The target is the phage tail assembly protein from Neisseriaceae, possibly one domain of it: MAQNEAQKLQENLGVNKVIELFCPVVLADGTRLESVTMRRAKVGDLRAVSHFEGEAAQEIAMLARLCRLVPEDLEDLDLCDYRQLQEFFRTCTEPPVAAGR
The binder is a nanobody, and its starting sequence is: QVQLQESGGGLVQAGGSLRLSCAASEHSDSLSTMGWFRQAPGKEREFVAAIGVSLGTTYYADSVKGRFTISRDNAKRTQYLQMSSLKPEDTAVYYCAASRLPLDDFGPEDFDYWGQGTQVTVSS

Here is the predicted structure of the unmutated complex.
């Protein structure tokens, strides 16, 4: 199975989600970010962000980790795109859904 | 539009307990911070407690720390304020509030949506 096919299967099982940005951004290294791939959060991710003070800082750090970005990268996102990331993160307390859901 | 509905207010003797509830409409999926404010006669509306929707971080005014507990049931889109060891000074109208943004500071102007308020009266 090609790597691209495996990624699509993981997305269909709800393990990873590709989120297309309404408002693409240019990262500090000049890369144009048009979509992000988010993985599901695990308990270790909660520990990794627990030292930040406050909900906002912890959430930004969490979402950045799940996207394999740094918190500074997310600070330039349009709020409508940030909300897409929030919505995925909030589903992580539920089991992955069957493909096609 | 998001609608917030409080319940659970009433009359209680000092030292007693009450549990306030605030249910949010199905349009509330965009909310990031839920909170409670109160306003006593002759005073300005003041912050009581808040909870972050994503991570459950809780915040309390110094005047209620150790006596009040905020919690949230994400499945029911409902937040709760458990009030214990109530004092006559806690007498106020309590307002449920919500913001679309994750907040770390809690002025009334930072909240986008408000409930109608529920009266809590603590008798001595």
């Amino acid at each position: 199975m090609a790597q691209n096919e495996a990624q699509k299967l993981q997305e269909n099982l709800g393990v990873n989600k590709v989120i297309e940005l309404f408002c693409p951004v240019v990262l500090a290294d000049g890369t144009r970010l048009e979509s992000v791939t988010m993985r599901r959060a695990k308990v270790g991710d909660l520990r990794a962000v627990s030292h930040f003070e406050g909900e906002a800082a912890q959430e930004i750090a969490m979402l950045a980790r799940l996207c394999r970005l740094v918190p500074e990268d997310l600070e330039d996102l349009d709020l409508c795109d940030y909300r897409q990331l929030q919505e995925f993160f909030r589903t992580c307390t539920e089991p992955p859904v069957a493909a096609g859901r | 539009q998001v609608q917030l509905q409080e319940s659970g207010g009433g009359l209680v003797q000092a030292g007693g307990s009450l549990r306030l509830s605030c249910a949010a409409s199905e349009h509330s999926d965009s909310l990031s911070t839920m909170g409670w404010f109160r306003q006593a006669p002759g005073k300005e509306r003041e912050f009581v407690a808040a909870i972050g929707v994503s991570l459950g971080t809780t915040y309390y005014a110094d005047s209620v720390k150790g006596r009040f507990t905020i919690s949230r049931d994400n499945a029911k889109r409902t937040q709760y304020l458990q009030m214990s060891s109530l004092k006559p000074e806690d007498t106020a109208v309590y307002y449920c509030a919500a913001s679309r943004l994750p907040l770390d500071d809690f002025g009334p102007e930072d909240f986008d949506y408000w409930g109608q308020g529920t009266q809590v009266t603590v008798s001595s």
Everything said here about structure and binding comes from computed models of the complex, judged at the interface, and not from measurement; whether any of these designs really binds is unknown. Residues are numbered sequentially along each chain.

Q: I would like to ask, if you don't mind, whether L55F+R100P+L103I is bad news for the binding of the starting binder. Position 55 is in CDR2, and 100 and 103 are in CDR3. The starting design's modelled pose is too uncertain to say what the old residues touch.

A: No, it's good news: binding is predicted to be better, and this candidate becomes the running best. F55 now packs against the target's V49, E55, Q58, E59, M62 and F89, and its backbone hydrogen-bonds to E55. P100 and I103 make no lasting contact. The aromatic ring probably suits this largely nonpolar pocket, but the three changes arrive together, so the credit can't be assigned.

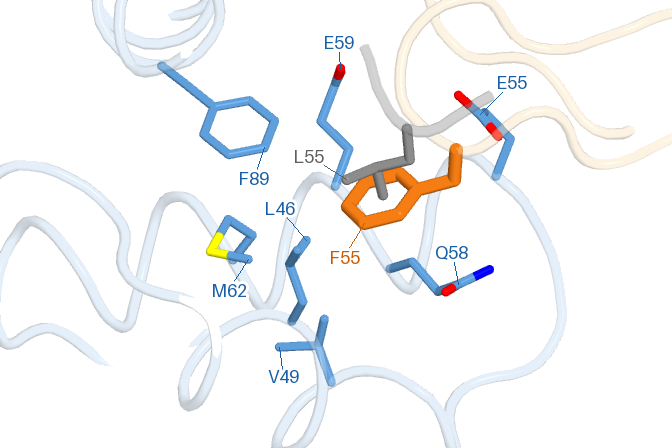
Close-up of L55F, with the old side chain gray, the new one orange and the target's L46, V49, E55, Q58, E59, M62 and F89 blue. Dashes in these pictures mark polar contacts in a single prediction; the text follows the consensus of the predictions, so the two can differ.

Q: What does S32Q do to the binder's affinity for the target? S32, in CDR1, hydrogen-bonds to the target's Q86 and R90 in the running best.

A: It lowers it, and by a large margin in the predictions. The running best stays as it is. The model no longer settles on a trustworthy pose, so there are no new contacts to read. Q is polar and can hydrogen-bond just as S can, so lost polarity doesn't account for the fall; the cause stays open.

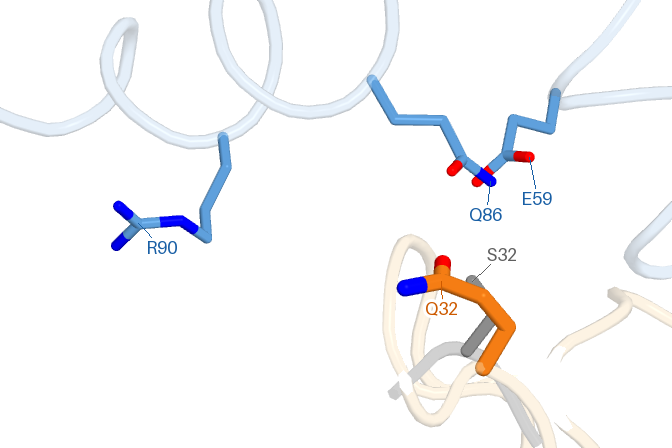
Close-up of S32Q beside the target's E59, Q86 and R90.

Q: For my report I need a short answer, if you would be so kind: what is the expected effect of F55L+L101E on binding? In the running best, F55 fills the pocket formed by the target's V49, E55, Q58, E59, M62 and F89, while L101, in CDR3, packs against the target's L79.

A: Expected to diminish binding, and greatly. The running best is kept. The interface can't be modelled with confidence, so what L55 and E101 do is unknown. One change removes an aromatic ring and the other sets a negative charge near a nonpolar leucine. Either could plausibly hurt, and this candidate can't separate them.

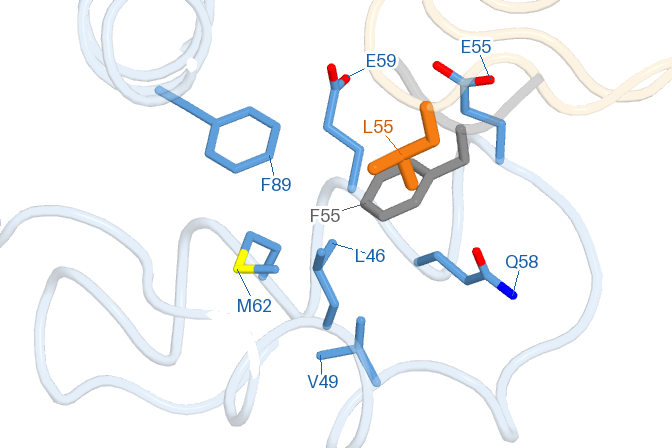
Close-up of F55L with the target's L46, V49, E55, Q58, E59, M62 and F89.

Q: What happens to affinity for the target when S32T+F55L+Y59R is introduced into the binder? S32 hydrogen-bonds to the target's Q86 and R90, F55 sits in its pocket, and Y59, in CDR2, uses its side chain to hydrogen-bond to the backbone of the target's E55.

A: Affinity falls, according to the predictions, plainly though not as steeply as with the previous candidate. The running best is unchanged. Again no reliable pose emerges. L is smaller than F and has no ring, so it may fill the pocket less well, but T32 and R59 could share the blame.

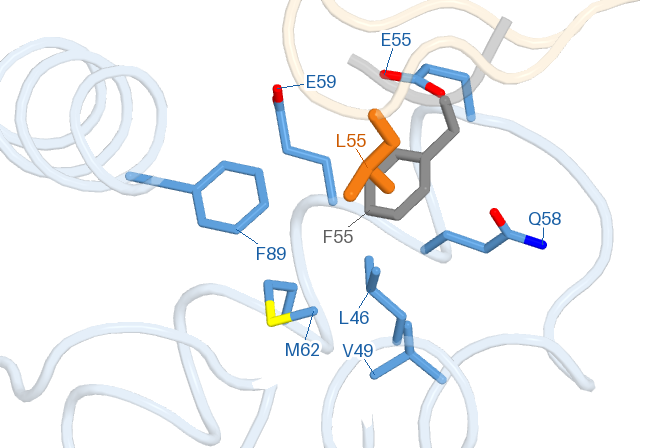
Close-up of F55L, here made together with S32T and Y59R, with the target's L46, V49, E55, Q58, E59, M62 and F89.

Q: I would like to ask, if you don't mind, whether V53N+F55M+T57R is bad news for the binding of the binder. All three positions are in CDR2. V53 hydrogen-bonds to the target's E55 through its backbone. F55 does the same and also fills the pocket. T57 hydrogen-bonds to E55 through both backbone and side chain, and packs against it.

A: Yes, it's bad news: predicted binding is far worse, and the running best stands. The modelled pose is lost. R57 brings a positive charge towards the negative E55, so simple charge repulsion there is an unlikely explanation. M55 is nonpolar but not aromatic, which may matter. The three changes can't be told apart.

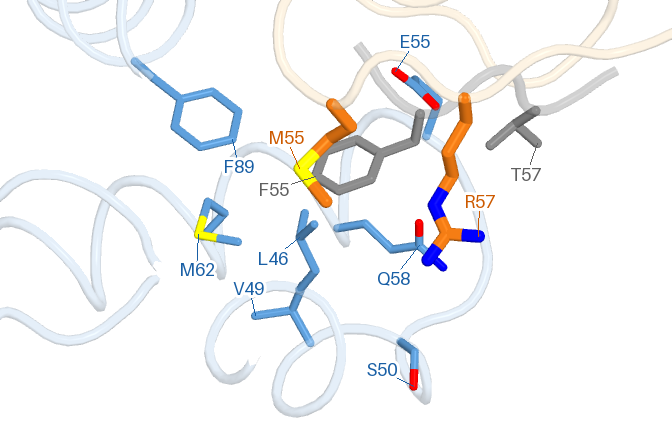
Close-up of F55M and T57R with the target's L46, V49, S50, E55, Q58, M62 and F89.

Q: What does S30Q+F55V+P102V do to the binder's affinity for the target? S30, in CDR1, makes only a glancing contact with the target's R83. F55 occupies its pocket, and P102, in CDR3, packs against the target's E55, A56, E59 and Y82.

A: It lowers the predicted affinity sharply, so the running best carries on. No dependable set of contacts remains to describe. V is much smaller than F and would probably leave part of the pocket empty, though Q30 and V102 haven't been ruled out as causes.

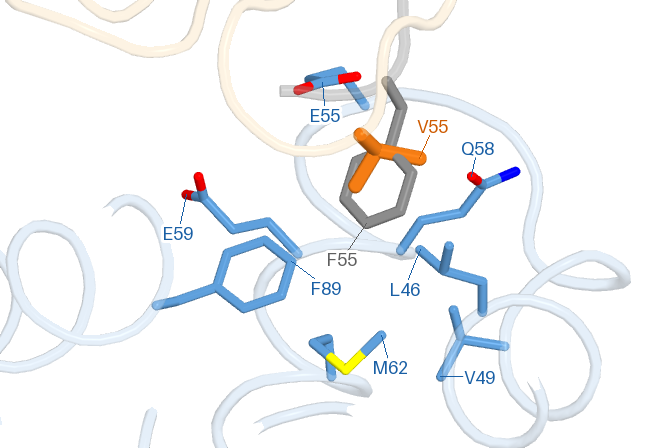
Close-up of F55V with the target's L46, V49, E55, Q58, E59, M62 and F89.

Q: For my report I need a short answer, if you would be so kind: what is the expected effect of S32L on binding? This is a single change, at the CDR1 serine that hydrogen-bonds to the target's Q86 and R90.

A: Expected to diminish binding, by a large amount. The running best is retained. The model finds no pose worth trusting. The side chain of L can't hydrogen-bond, so it probably suits polar Q86 and charged R90 poorly. That can't be the whole story at this position, since polar Q also did badly there.

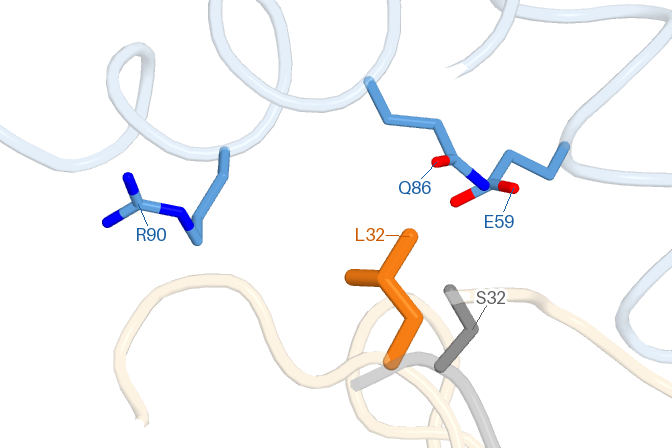
Close-up of S32L beside the target's E59, Q86 and R90.

Q: What happens to affinity for the target when S99A+D104W is introduced into the binder? Both positions are in CDR3. S99 has no lasting contact with the target, while the side chain of D104 hydrogen-bonds to the backbone of the target's E55.

A: Affinity rises in the predictions, and this candidate becomes the running best. W104 packs against the target's A56 and I60, while A99 still touches nothing steadily. Elsewhere, S32 loses its hydrogen bond to R90 but keeps the one to Q86. A large aromatic side chain likely suits nonpolar A56 and I60, although S99A came along and its share is untested.

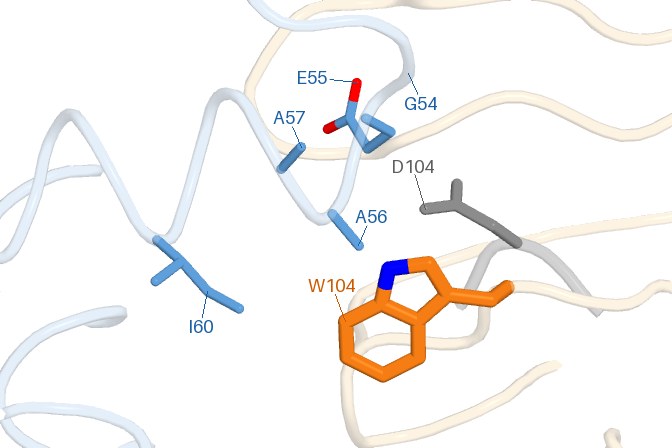
Close-up of D104W with the target's G54, E55, A56, A57 and I60.

Q: I would like to ask, if you don't mind, whether L101M+I103T is bad news for the binding of the binder. In the new running best, L101 packs against the target's L79, and I103 only grazes A56.

A: No, neither good nor bad: predicted binding is about the same, and the running best is not replaced. M101 packs against L79 and also Y82, while T103 grazes A56 just as I103 did. M is nonpolar like L, which probably explains why the contact with L79 survives.

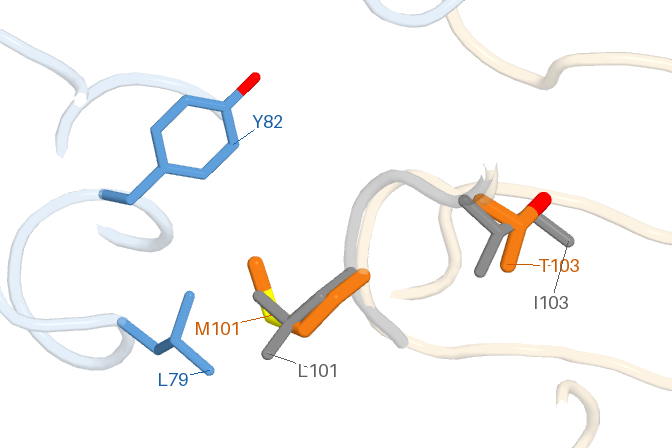
Close-up of L101M and I103T with the target's L79 and Y82.

Q: What does G52Y+V53Q do to the binder's affinity for the target? Both positions are in CDR2. G52 lies just within reach of the target's E55, and V53 hydrogen-bonds to E55 through its backbone and packs against R90.

A: It lowers it a great deal, by prediction, and the running best stays. The new pose is too uncertain to interpret. G has no side chain and Y has a large one, so crowding at position 52 is a reasonable suspicion, but V53Q may contribute as well.

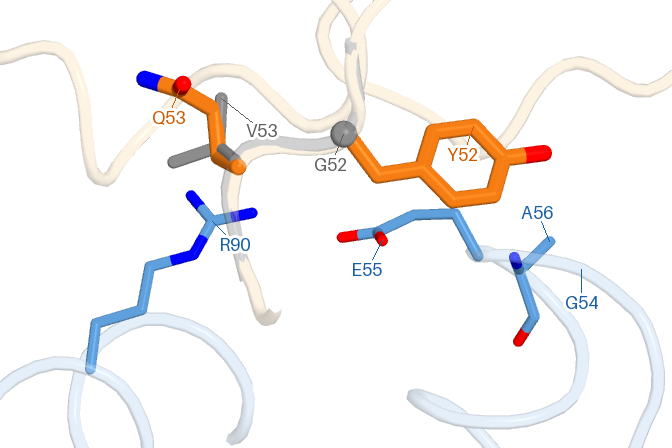
Close-up of G52Y and V53Q, laid onto the earlier design's pose, with the target's G54, E55, A56 and R90.

Q: For my report I need a short answer, if you would be so kind: what is the expected effect of S54I+T57R+W104D on binding? S54, in CDR2, hydrogen-bonds to the target's E55 through its backbone and to E59 and R90 through its side chain, and packs against E59 and F89. T57 hydrogen-bonds to E55 and packs against it. W104 packs against A56 and I60.

A: Expected to diminish binding, again greatly, so the running best holds. No believable interface is left to inspect. W104D gives up a large nonpolar surface beside A56 and I60, which probably costs something. How the loss divides among the three changes is unknown.

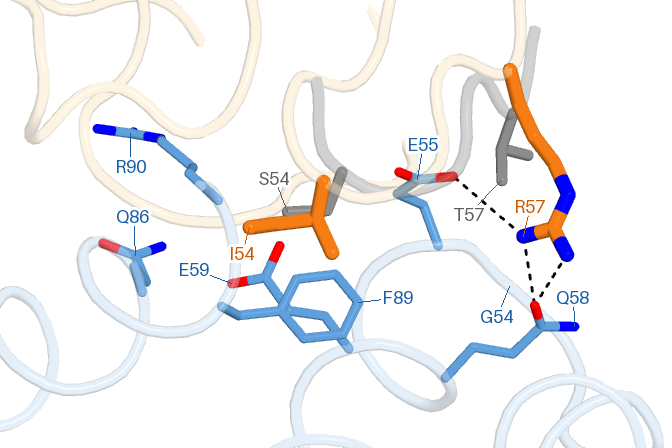
Close-up of S54I and T57R with the target's G54, E55, Q58, E59, Q86, F89 and R90.

Q: What happens to affinity for the target when L31Y+T57N+P102V is introduced into the binder? L31, in CDR1, hydrogen-bonds to the target's R90 through its backbone. T57 hydrogen-bonds to E55 and packs against it, and P102 packs against A56 and Y82.

A: Affinity holds steady in the predictions, and the running best remains. Y31 keeps the backbone bond to R90. N57 keeps its bonds to E55, adds one to Q58 and packs against G54 and E55. V102 packs against A56, E59 and Y82. N is small and polar like T, which likely lets it do the same job.

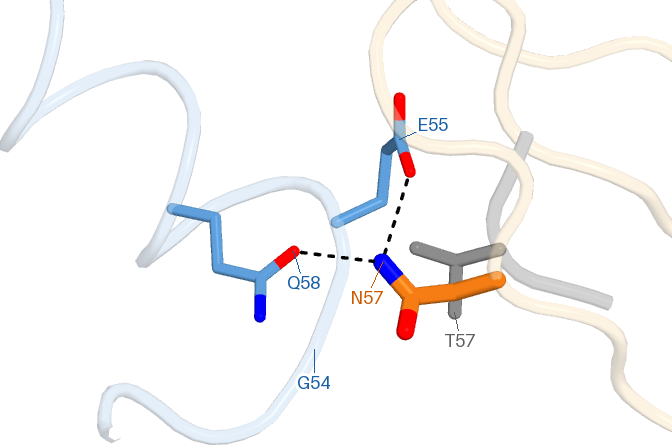
Close-up of T57N with the target's G54, E55 and Q58.

Q: I would like to ask, if you don't mind, whether S32Q is bad news for the binding of the binder now that the running best carries A99 and W104. Here S32 hydrogen-bonds only to the target's Q86.

A: No, neither good nor bad: predicted binding is about level, and the running best is kept. Q32 lightly touches E55, A56, E59, Q86 and R90. T57 gains packing on G54 and a bond to Q58, and L101 gains packing on R83. These gains may offset the lost bond. The same change did badly in the earlier background, so its effect depends on the rest of the binder.

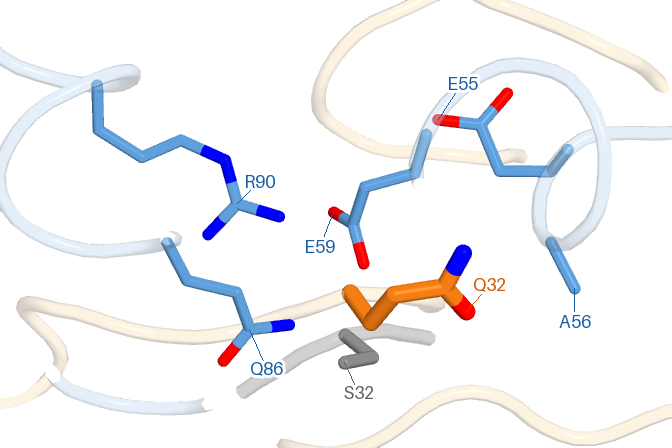
Close-up of S32Q with the target's E55, A56, E59, Q86 and R90.

Q: What does S54A do to the binder's affinity for the target? The side chain of S54 hydrogen-bonds to the target's E59 and R90 and packs against E59 and F89, while its backbone bonds to E55.

A: Nothing meaningful; predicted affinity holds steady, and the running best stays. A54 keeps only the backbone bond to E55. S32 gains a bond to E59, the backbone of P100 one to Q86, and L101 packing on R83, while V53 loses its packing on R90. The serine side chain therefore seems dispensable, perhaps because contacts elsewhere make up for it.

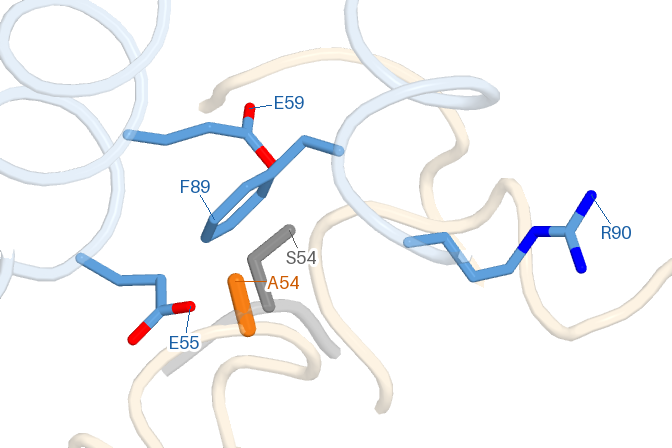
Close-up of S54A with the target's E55, E59, F89 and R90.

Q: For my report I need a short answer, if you would be so kind: what is the expected effect of S54F on binding? The starting point is the same serine, with its bonds to the target's E55, E59 and R90 and its packing on E59 and F89.

A: Expected to enhance binding, and this candidate becomes the running best. F54 keeps the backbone bond to E55 and packs against E59, F89 and R90. S30 gains a backbone bond to R83 and packing on Q86, and S32 exchanges its bond to Q86 for one to E59. L31 and V53 lose their contacts with R90. As the only change, S54F earns the credit, probably because its aromatic ring suits F89.

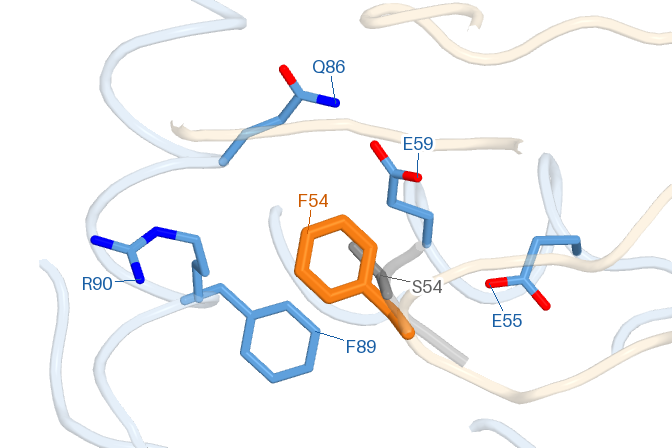
Close-up of S54F with the target's E55, E59, Q86, F89 and R90.

Q: What happens to affinity for the target when Y59E is introduced into the binder? The side chain of Y59 hydrogen-bonds to the backbone of the target's E55, and also packs against that residue.

A: Affinity holds steady, as far as the predictions show, and the running best is not displaced. The binder's new E59 has no lasting contact with the target, plausibly because its negative charge is unwelcome near E55. T57 gains packing on G54 and a bond to Q58, which may compensate.

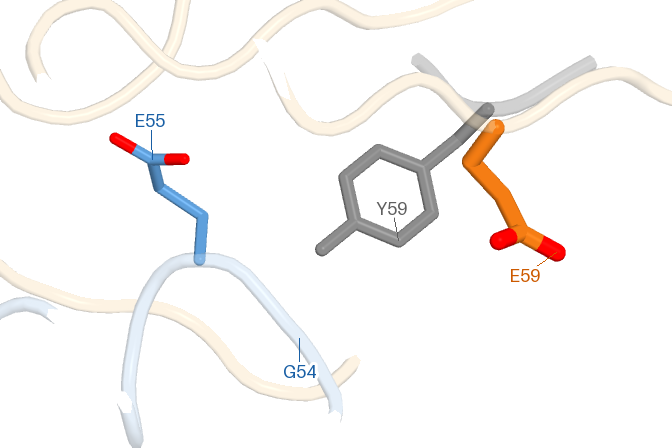
Close-up of Y59E with the target's G54 and E55.

Q: Which design is best overall, and what does this target want from a binder?

A: The best is the S54F candidate, which also carries L55F, S99A, R100P, L103I and D104W, and is predicted to be far better than the start. Its sequence is: QVQLQESGGGLVQAGGSLRLSCAASEHSDSLSTMGWFRQAPGKEREFVAAIGVFFGTTYYADSVKGRFTISRDNAKRTQYLQMSSLKPEDTAVYYCAAAPLPIWDFGPEDFDYWGQGTQVTVSS

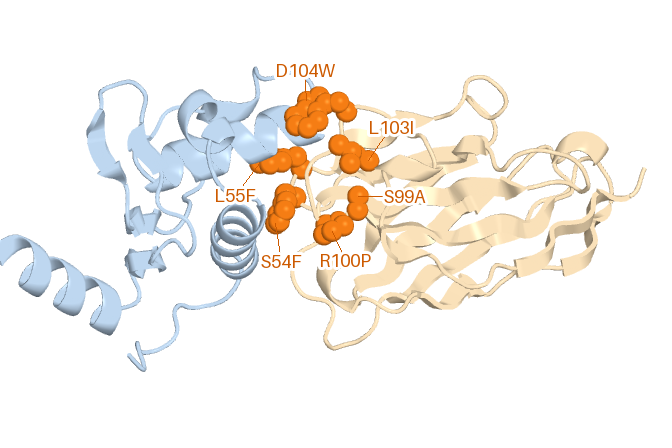
The whole final complex, with the target pale blue, the binder pale orange and the side chains that differ from the start as orange spheres.

The predictions favor a CDR2 loop that lies along the target's E55 and offers aromatic side chains on either side of F89. At 55, F fills the pocket lined by V49, M62 and F89; every candidate with L, M or V there does worse, though always alongside other changes. At 54, F is favored and A is tolerated. At 57, a small polar residue, T or N, serves E55 well, while R appears only in losing combinations. Position 53 contributes mainly through its backbone, and both candidates that alter it lose, again in company. G52 is best left alone until Y is tested by itself.

In CDR3, the predictions favor W at 104 against A56 and I60, a nonpolar L or M at 101 near L79 and Y82, and P or V at 102. A charge at 101 looks risky but is unproven. In CDR1, S at 32 is the safe choice: L alone is costly, and Q depends on its background. Position 59 is more forgiving, since losing its contacts with E55 changes little.